Interviewer: The target is ejaculatory bulb-specific protein 3-like, from Nesoprosopis: MRCYIVLLTLSLLACTYAQDRYSDRYDNIDILSILGNEQQRNEYYNCLMGMGPCVTEAQNYFKGIFPEMITTNCRKCTPRQNVYLFMVQNWYQRNQPERWTALVNRMNSIQQQSQPSGT

The starting binder is a nanobody: QVQLQESGGGLVQAGGSLRLSCAASGTSFSSYDFGWYRQAPGKERELVAGILRGGDTFYADSVKSRFTISRDNAKNTVYLQMNSLKPEDTAVYYCAAIRPASPNAMYWGQGTQVTVSS

Predicted complex (target, then binder):
């Protein structure tokens, strides 16, 4: 946790904590519409799994952060991204639970490969 | 490992209100996210409202401003306050608990019937 002193006025010193959170740049996606559309849903899934191309900037962005999102229980997520994870997990566990398990396992594998091995 | 029991359903006139309760038993209530879902005859079960373990809430557009989800960690209970009810809100309402980012962590209650007559 980092503390930055931000001078907002000459009469006030405020200490604000810079939160280590993901960018909110793509927090405007319509996650329910994506999940309800088989083609868009599969496009995202295949992008995240490395089984197909990531065709939008949002897809590329979420592919980059999703392994850490899963393995840290969304520690760095914005409030909107926490909702996204809830809705994605909810849809897959209800409709295609084996695909959810495969996705979680893939994310754990990717994150383990990106860290120094001590064991 | 969490068990859920819904209550508070019934028959109500259009424009009326109901408050649904979802009592959770088991451990770690505060570590779960919760959702209220509904399933009308012939339709798929849909998410109506959710409340995350940190207290943030979200709603389906069809119920926004009319429904309010809340949780009381001291009572291990999730609530759905439903105001300005419409016949289209008629459905079985289910509570679900979700352990975030876990492969097998979604638990359902048995449901409670809500019927809104015109």
């Amino acid at each position: 946790m980092r503390c930055y002193i931000v001078l907002l006025t000459l009469s006030l010193l405020a200490c604000t904590y810079a939160q280590d959170r993901y960018s909110d740049r793509y927090d405007n996606i319509d996650i329910l519409s994506i999940l309800g559309n088989e083609q868009q849903r599969n496009e995202y899934y295949n992008c995240l799994m490395g089984m197909g191309p990531c065709v939008t900037e949002a897809q590329n962005y979420f592919k980059g952060i999703f392994p850490e999102m899963i393995t840290t229980n969304c520690r760095k997520c914005t409030p909107r991204q926490n909702v996204y994870l809830f809705m994605v997990q909810n849809w897959y566990q209800r409709n295609q639970p084996e695909r959810w398990t495969a996705l979680v396992n893939r994310m754990n594998s990717i994150q383990q490969q990106s860290q120094p091995s001590g064991t | 490992q969490v068990q859920l029991q819904e209550s508070g359903g019934g028959l109500v006139q259009a424009g009326g209100s109901l408050r649904l309760s979802c009592a959770a038993s088991g451990t770690s209530f505060s570590s779960y996210d919760f959702g209220w879902y509904r399933q009308a005859p012939g339709k798929e079960r849909e998410l109506v409202a959710g409340i995350l373990r940190g207290g943030d809430t979200f709603y389906a557009d069809s119920v926004k401003s009319r429904f309010t989800i809340s949780r009381d960690n001291a009572k291990n209970t999730v609530y759905l306050q439903m105001n300005s009810l419409k016949p289209e809100d008629t459905a079985v309402y289910y509570c679900a608990a979700i352990r975030p980012a876990s492969p097998n962590a979604m638990y359902w209650g048995q449901g409670t019937q809500v019927t809104v007559s015109s």

Where do they meet?

Designer: Mainly along a helical face of the target bearing Val83, Phe86, Met87, Gln89, Asn90, Gln93 and Arg94. The binder's Asp33, Leu47, Leu52, Phe58 and Ile98 surround Phe86, while its CDR3 loop reaches target Ile70 and Val104. Numbering is sequential along each chain, not an antibody scheme. All structures and binding changes here are computational predictions, not observations.

Interviewer: What does Ala105→Gly do in the binder's CDR3?

Designer: It ranks higher and becomes the parent sequence, the base for further mutations. Alanine grazes target Gln93; glycine grazes Gln89 too, while binder Arg45 stops packing against target Arg94. Those contacts hardly explain the gain, but glycine's backbone freedom may help.

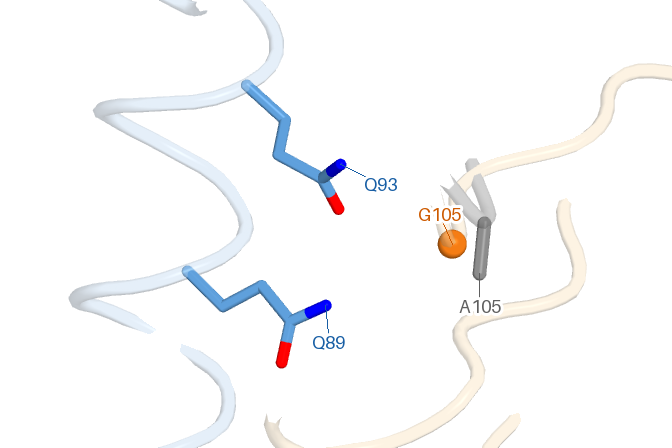
Ala105→Gly beside target Gln89 and Gln93, with the old side chain gray, the new orange and target residues blue. Here and below, any dashes link polar atoms that lie close in one sampled model; some don't hold up in repeat predictions, and the text doesn't count them.

Interviewer: And Ala101→Ser, in the same loop?

Designer: That ranks lower. Alanine rests against target Ile70 and makes a backbone hydrogen bond to Gln89; serine instead bonds to Ile70 and Asn73 and touches Thr71. Losses elsewhere may outweigh this: binder Ser102's bond to target Trp100, and binder Met106's packing against target Arg94.

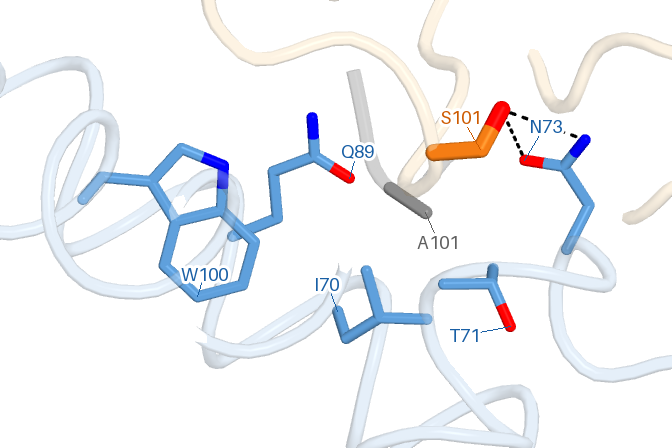
Ala101→Ser with target Ile70, Thr71, Asn73 and Gln89.

Interviewer: What about Phe34→Tyr, Arg53→Tyr, Asp56→Ser and Asn104→Arg, across all three CDRs?

Designer: Together they rank lower. Tyr53 keeps arginine's hydrogen bond to the backbone of target Asn73 but loses its packing there. The other positions stay peripheral, and no single mutation can be blamed.

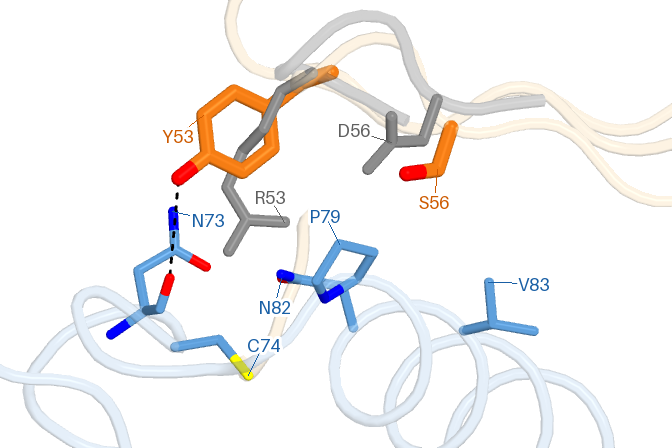
Arg53→Tyr and Asp56→Ser near target Asn73, Pro79 and Val83.

Interviewer: Phe34→Leu and Asp56→Arg, with Pro100→Ser and Pro103→Ser in CDR3?

Designer: This variant ranks far lower and cannot be placed reliably. The parent's Pro103 lies against target Thr101 and Val104, with backbone bonds to Gln93 and Thr101. Removing two prolines might loosen the loop, though the other mutations could matter too.

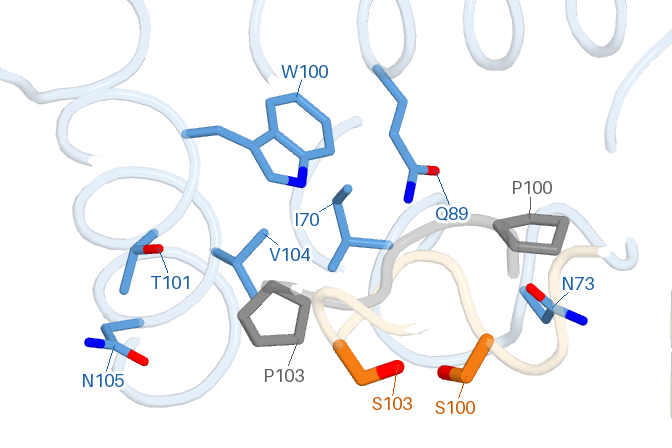
Pro100→Ser and Pro103→Ser near target Asn73, Thr101 and Val104.

Interviewer: How about Gly35→Leu in CDR1 with Asn104→His?

Designer: The pair ranks far lower, with no dependable binding geometry. Gly35 sits just within reach of target Phe86, so leucine may crowd that spot, but its effect isn't separated from histidine's.

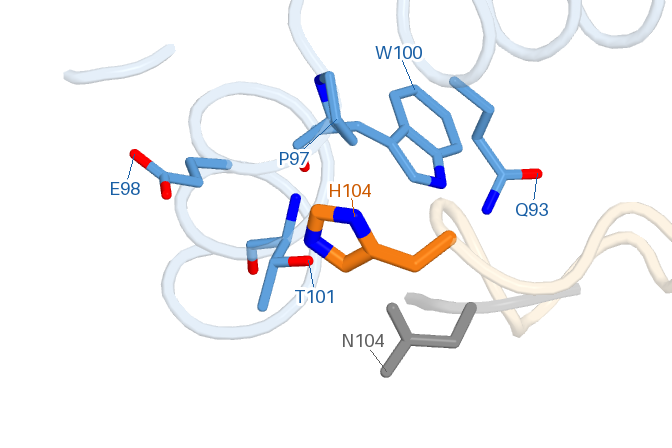
Asn104→His, overlaid on the parent's pose, near target Gln93 and Thr101.

Interviewer: And Asn104→Phe alone?

Designer: It ranks far lower, and its placement is uncertain. Asn104 only brushes target Gln93 and Thr101, so lost contacts explain little. A large aromatic ring may suit these polar surroundings poorly.

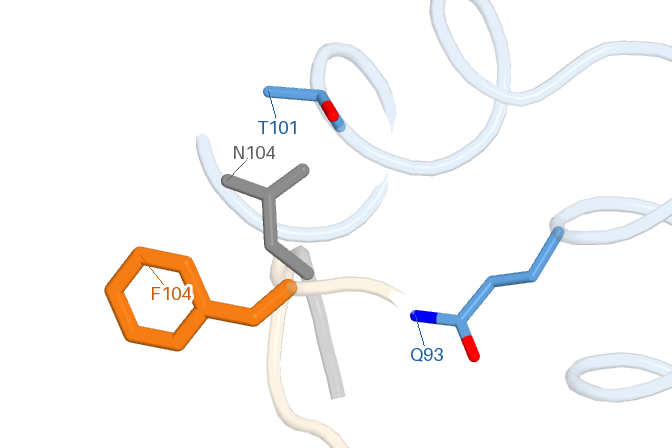
Asn104→Phe beside target Gln93 and Thr101.

Interviewer: What happens with Gly105→Thr?

Designer: The variant ranks far lower. Threonine still grazes target Gln93 and loses only a faint contact with Gln89. Since alanine also trails glycine, I infer that the loop prefers a shape that side chains hinder.

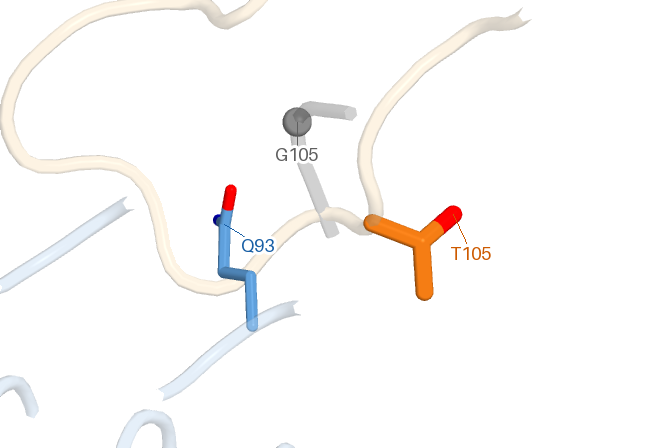
Gly105→Thr near target Gln93, with the parent overlaid on the new pose.

Interviewer: Take Arg53→Ala and Asp56→Trp in CDR2, plus Ile98→Asn and Ala101→Val in CDR3.

Designer: That combination ranks far lower, without a trustworthy pose. In the parent sequence, Ile98 packs against target Phe86 and Gln89, Ala101 against target Ile70, and Arg53 against target Asn73. A polar asparagine beside Phe86 is one plausible cost among several.

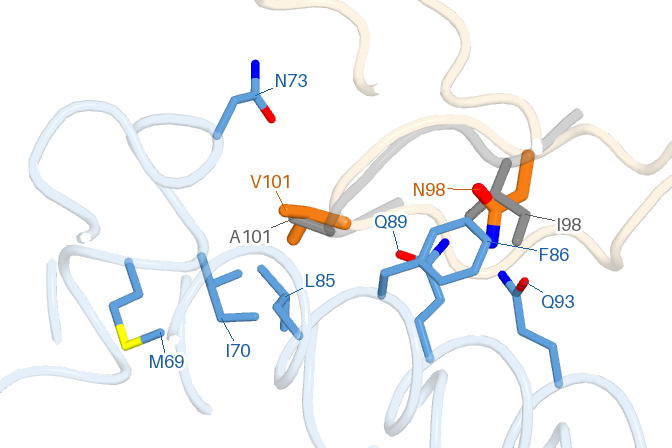
Ile98→Asn and Ala101→Val with target Ile70, Phe86 and Gln89.

Interviewer: Phe58→Gln in CDR2 with Arg99→Gln in CDR3?

Designer: These rank far lower, leaving the complex ill-defined. Phe58 covers the target's hydrophobic Val83, Phe86 and Met87, which glutamine would probably do poorly. Arg99 makes a backbone bond to target Gln89, and either replacement could contribute.

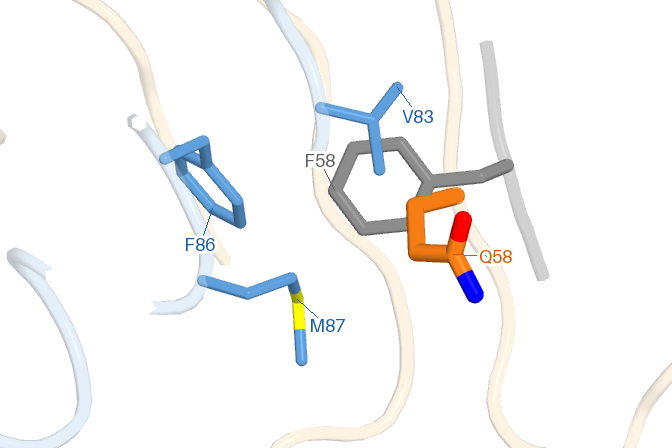
Phe58→Gln facing target Val83, Phe86 and Met87.

Interviewer: What do Ser102→Arg and Pro103→Trp do?

Designer: They rank lower. Ser102's backbone bonds to target Gln89 and Trp100 disappear, as do Pro103's bonds and packing. Arginine merely skims target Val104, and tryptophan Gln93, suggesting that this bulky pair seats poorly.

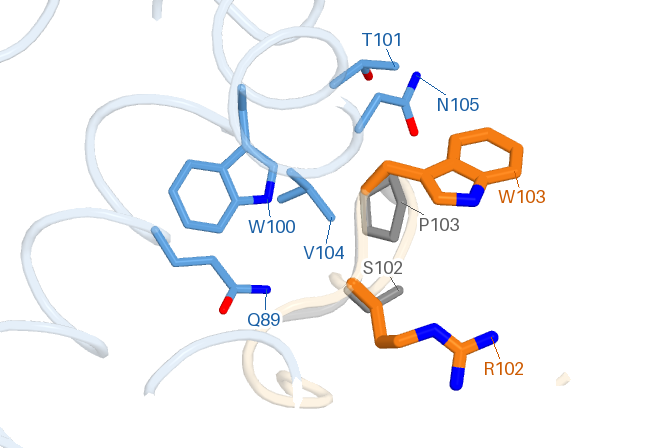
Ser102→Arg and Pro103→Trp near target Gln89, Trp100, Thr101 and Val104.

Interviewer: And Leu52→Thr in CDR2 with Ile98→Leu?

Designer: This ranks higher and becomes the parent sequence. Thr52 keeps contact with target Asn82 and Val83 but gives up Phe86. Leu98 retains target Phe86 and Gln89 and adds Asn90, while binder Asp56 settles against target Pro79. Leucine's different branching may fit better, though neither mutation is tested alone.

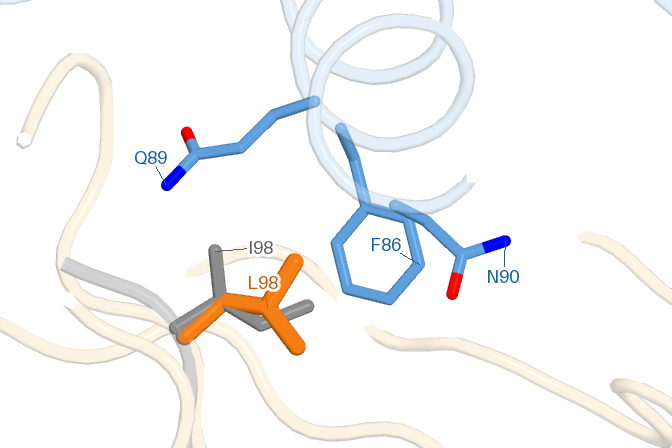
Ile98→Leu with target Phe86, Gln89 and Asn90.

Interviewer: How does Met106→Phe fare in CDR3?

Designer: It ranks far lower. Methionine lies along target Gln93 and Arg94; phenylalanine meets Asn90 instead, the binder shifts, and its Leu98 loses that same Asn90. A flexible chain probably follows this surface better than a rigid ring.

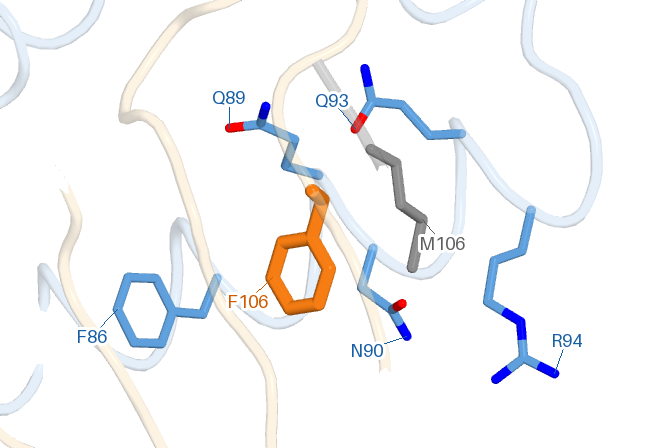
Met106→Phe near target Asn90, Gln93 and Arg94.

Interviewer: Arg99→Tyr together with Gly105→Trp?

Designer: The pair ranks lower. Tyr99 keeps the backbone bond to target Gln89 and Trp105 adds another, but binder Pro103 loses its bond to target Gln93. The loop may be rearranging at a cost.

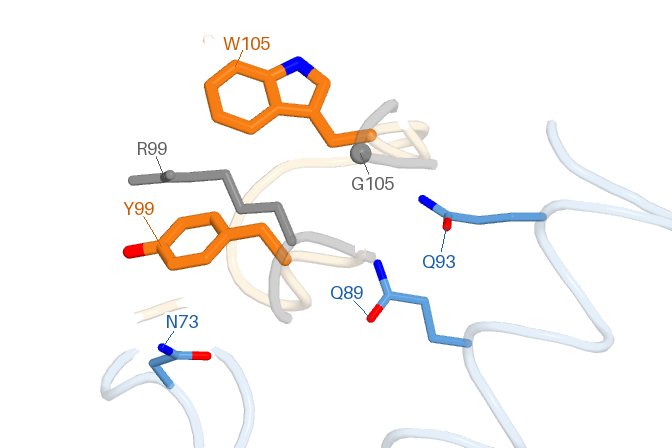
Arg99→Tyr and Gly105→Trp with target Asn73, Gln89 and Gln93.

Interviewer: What about Gly35→Ser by itself?

Designer: Even this small addition ranks far lower. The pose shifts, with serine brushing target Val83 rather than Phe86. Binder Tyr37 loses packing against target Asn90, Leu98 against target Phe86, and Pro103 its bond to target Gln93. Position 35 apparently has little room.

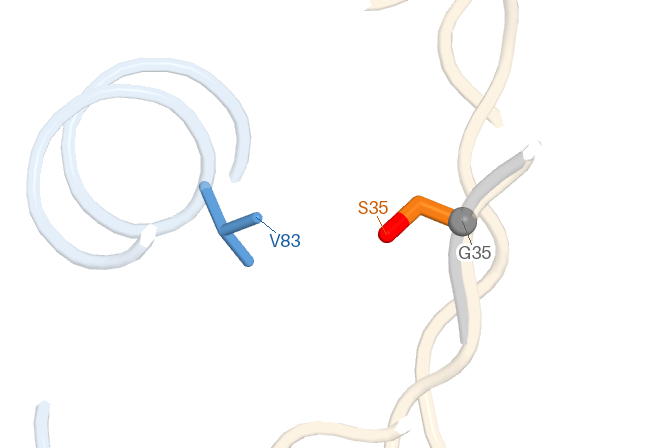
Gly35→Ser near target Val83, with the parent overlaid on the new pose.

Interviewer: Asp33→Glu, Phe34→Ile and Gly35→Arg in CDR1, plus Gly105→Asn?

Designer: The variant ranks far lower, and no convincing pose emerges. It alters three residues near target Phe86 and replaces both glycines that are sensitive to single mutations, which is the likeliest explanation.

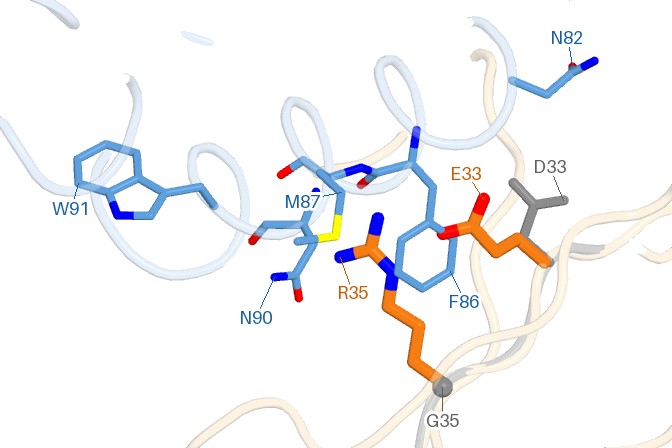
Asp33→Glu and Gly35→Arg, overlaid on the parent's pose, near target Asn82, Phe86 and Asn90.

Interviewer: And Pro103→Ile?

Designer: Isoleucine ranks higher and joins the parent sequence. It preserves packing against target Thr101 and Val104, while the backbone bond to target Gln93 passes from binder position 103 to Ser102. A nonpolar side chain seems sufficient here without proline's ring.

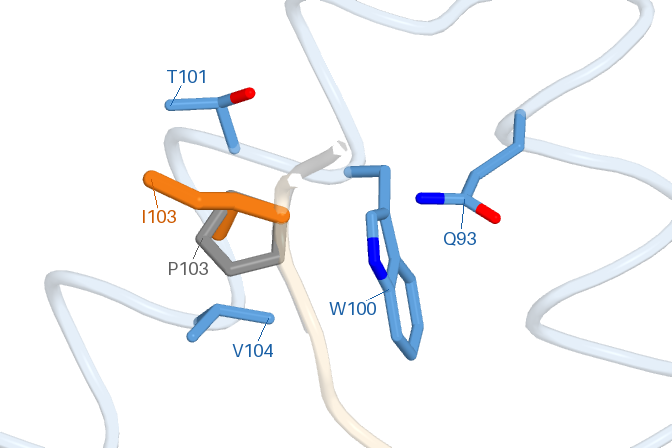
Pro103→Ile with target Gln93, Thr101 and Val104.

Interviewer: What of Gly35→Trp with Ala101→Thr?

Designer: They rank far lower. Tryptophan packs against target Val83, Phe86 and Met87, but in a different pose. Binder residue 101 leaves target Ile70 and Gln89 for faint contacts with Asn28 and Arg80. This again fits a lack of room at 35 in the parent's arrangement.

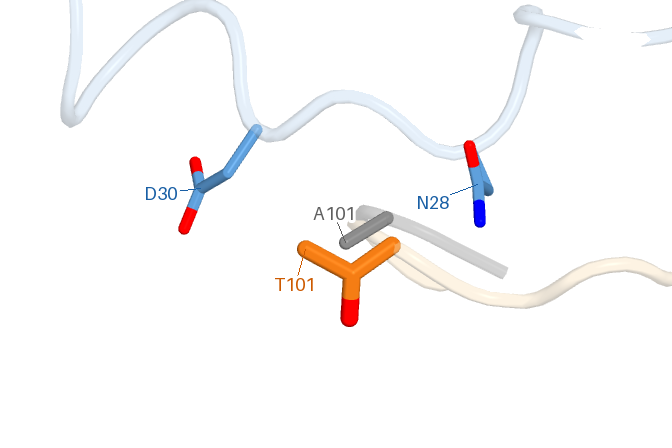
Ala101→Thr near target Asn28 and Asp30, with the parent overlaid on the new pose.

Interviewer: How about Asp33→Ala, Arg99→Leu, Ala101→Ser and Ile103→Pro?

Designer: This set ranks higher and is kept. Ala33 still touches target Phe86, without a charge beside the ring. Leu99 trades a backbone bond to target Gln89 for packing against Asn73. Ser101 hydrogen-bonds to target Ile70, Asn73 and Asn108, and Pro103 meets target Thr101, Val104 and Asn105, although binder Ser102 loses its bonds to target Gln89 and Gln93. Individually, Ser101 and Pro103 each trail an alternative in earlier comparisons, so context probably matters and no one mutation earns the credit.

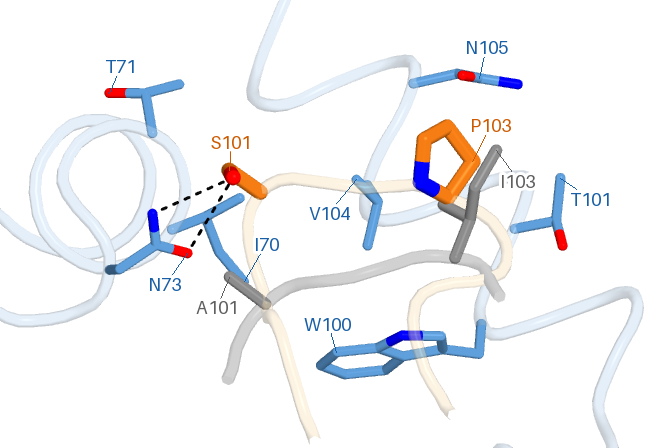
Ala101→Ser and Ile103→Pro with target Ile70, Asn73, Thr101 and Val104.

Interviewer: Which design is best overall?

Designer: That one, which ranks far higher than the start and has a confidently predicted interface. It carries Asp33→Ala, Leu52→Thr, Ile98→Leu, Arg99→Leu, Ala101→Ser and Ala105→Gly: QVQLQESGGGLVQAGGSLRLSCAASGTSFSSYAFGWYRQAPGKERELVAGITRGGDTFYADSVKSRFTISRDNAKNTVYLQMNSLKPEDTAVYYCAALLPSSPNGMYWGQGTQVTVSS

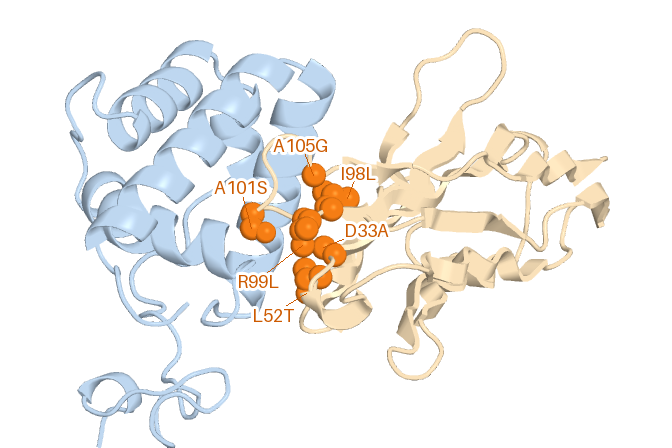
The final complex, with the target pale blue, the binder pale orange and changed side chains as orange spheres.

Interviewer: So what does this target want from a binder?

Designer: The predictions favor a nonpolar cover over target Phe86, built from binder Ala33, Leu47, Phe58 and Leu98, with Phe58 also spanning target Val83 and Met87 and Thr52 at the edge. Further along, binder Tyr37 hydrogen-bonds to target Asn90, and a flexible Met106 lies along target Gln93 and Arg94.

In CDR3, they favor Leu99, Pro100 and a small, hydrogen-bonding Ser101 around target Ile70 and Asn73, though serine appears in a higher-ranking variant only alongside other mutations. Binder position 103 suits proline or isoleucine against target Thr101 and Val104.

They also favor glycine at binder positions 35 and 105, however little those residues touch. They disfavor phenylalanine at 104 or 106 and, less certainly because the mutations come in groups, polar replacements at 58 and 98 or a bulky pair at 102 and 103.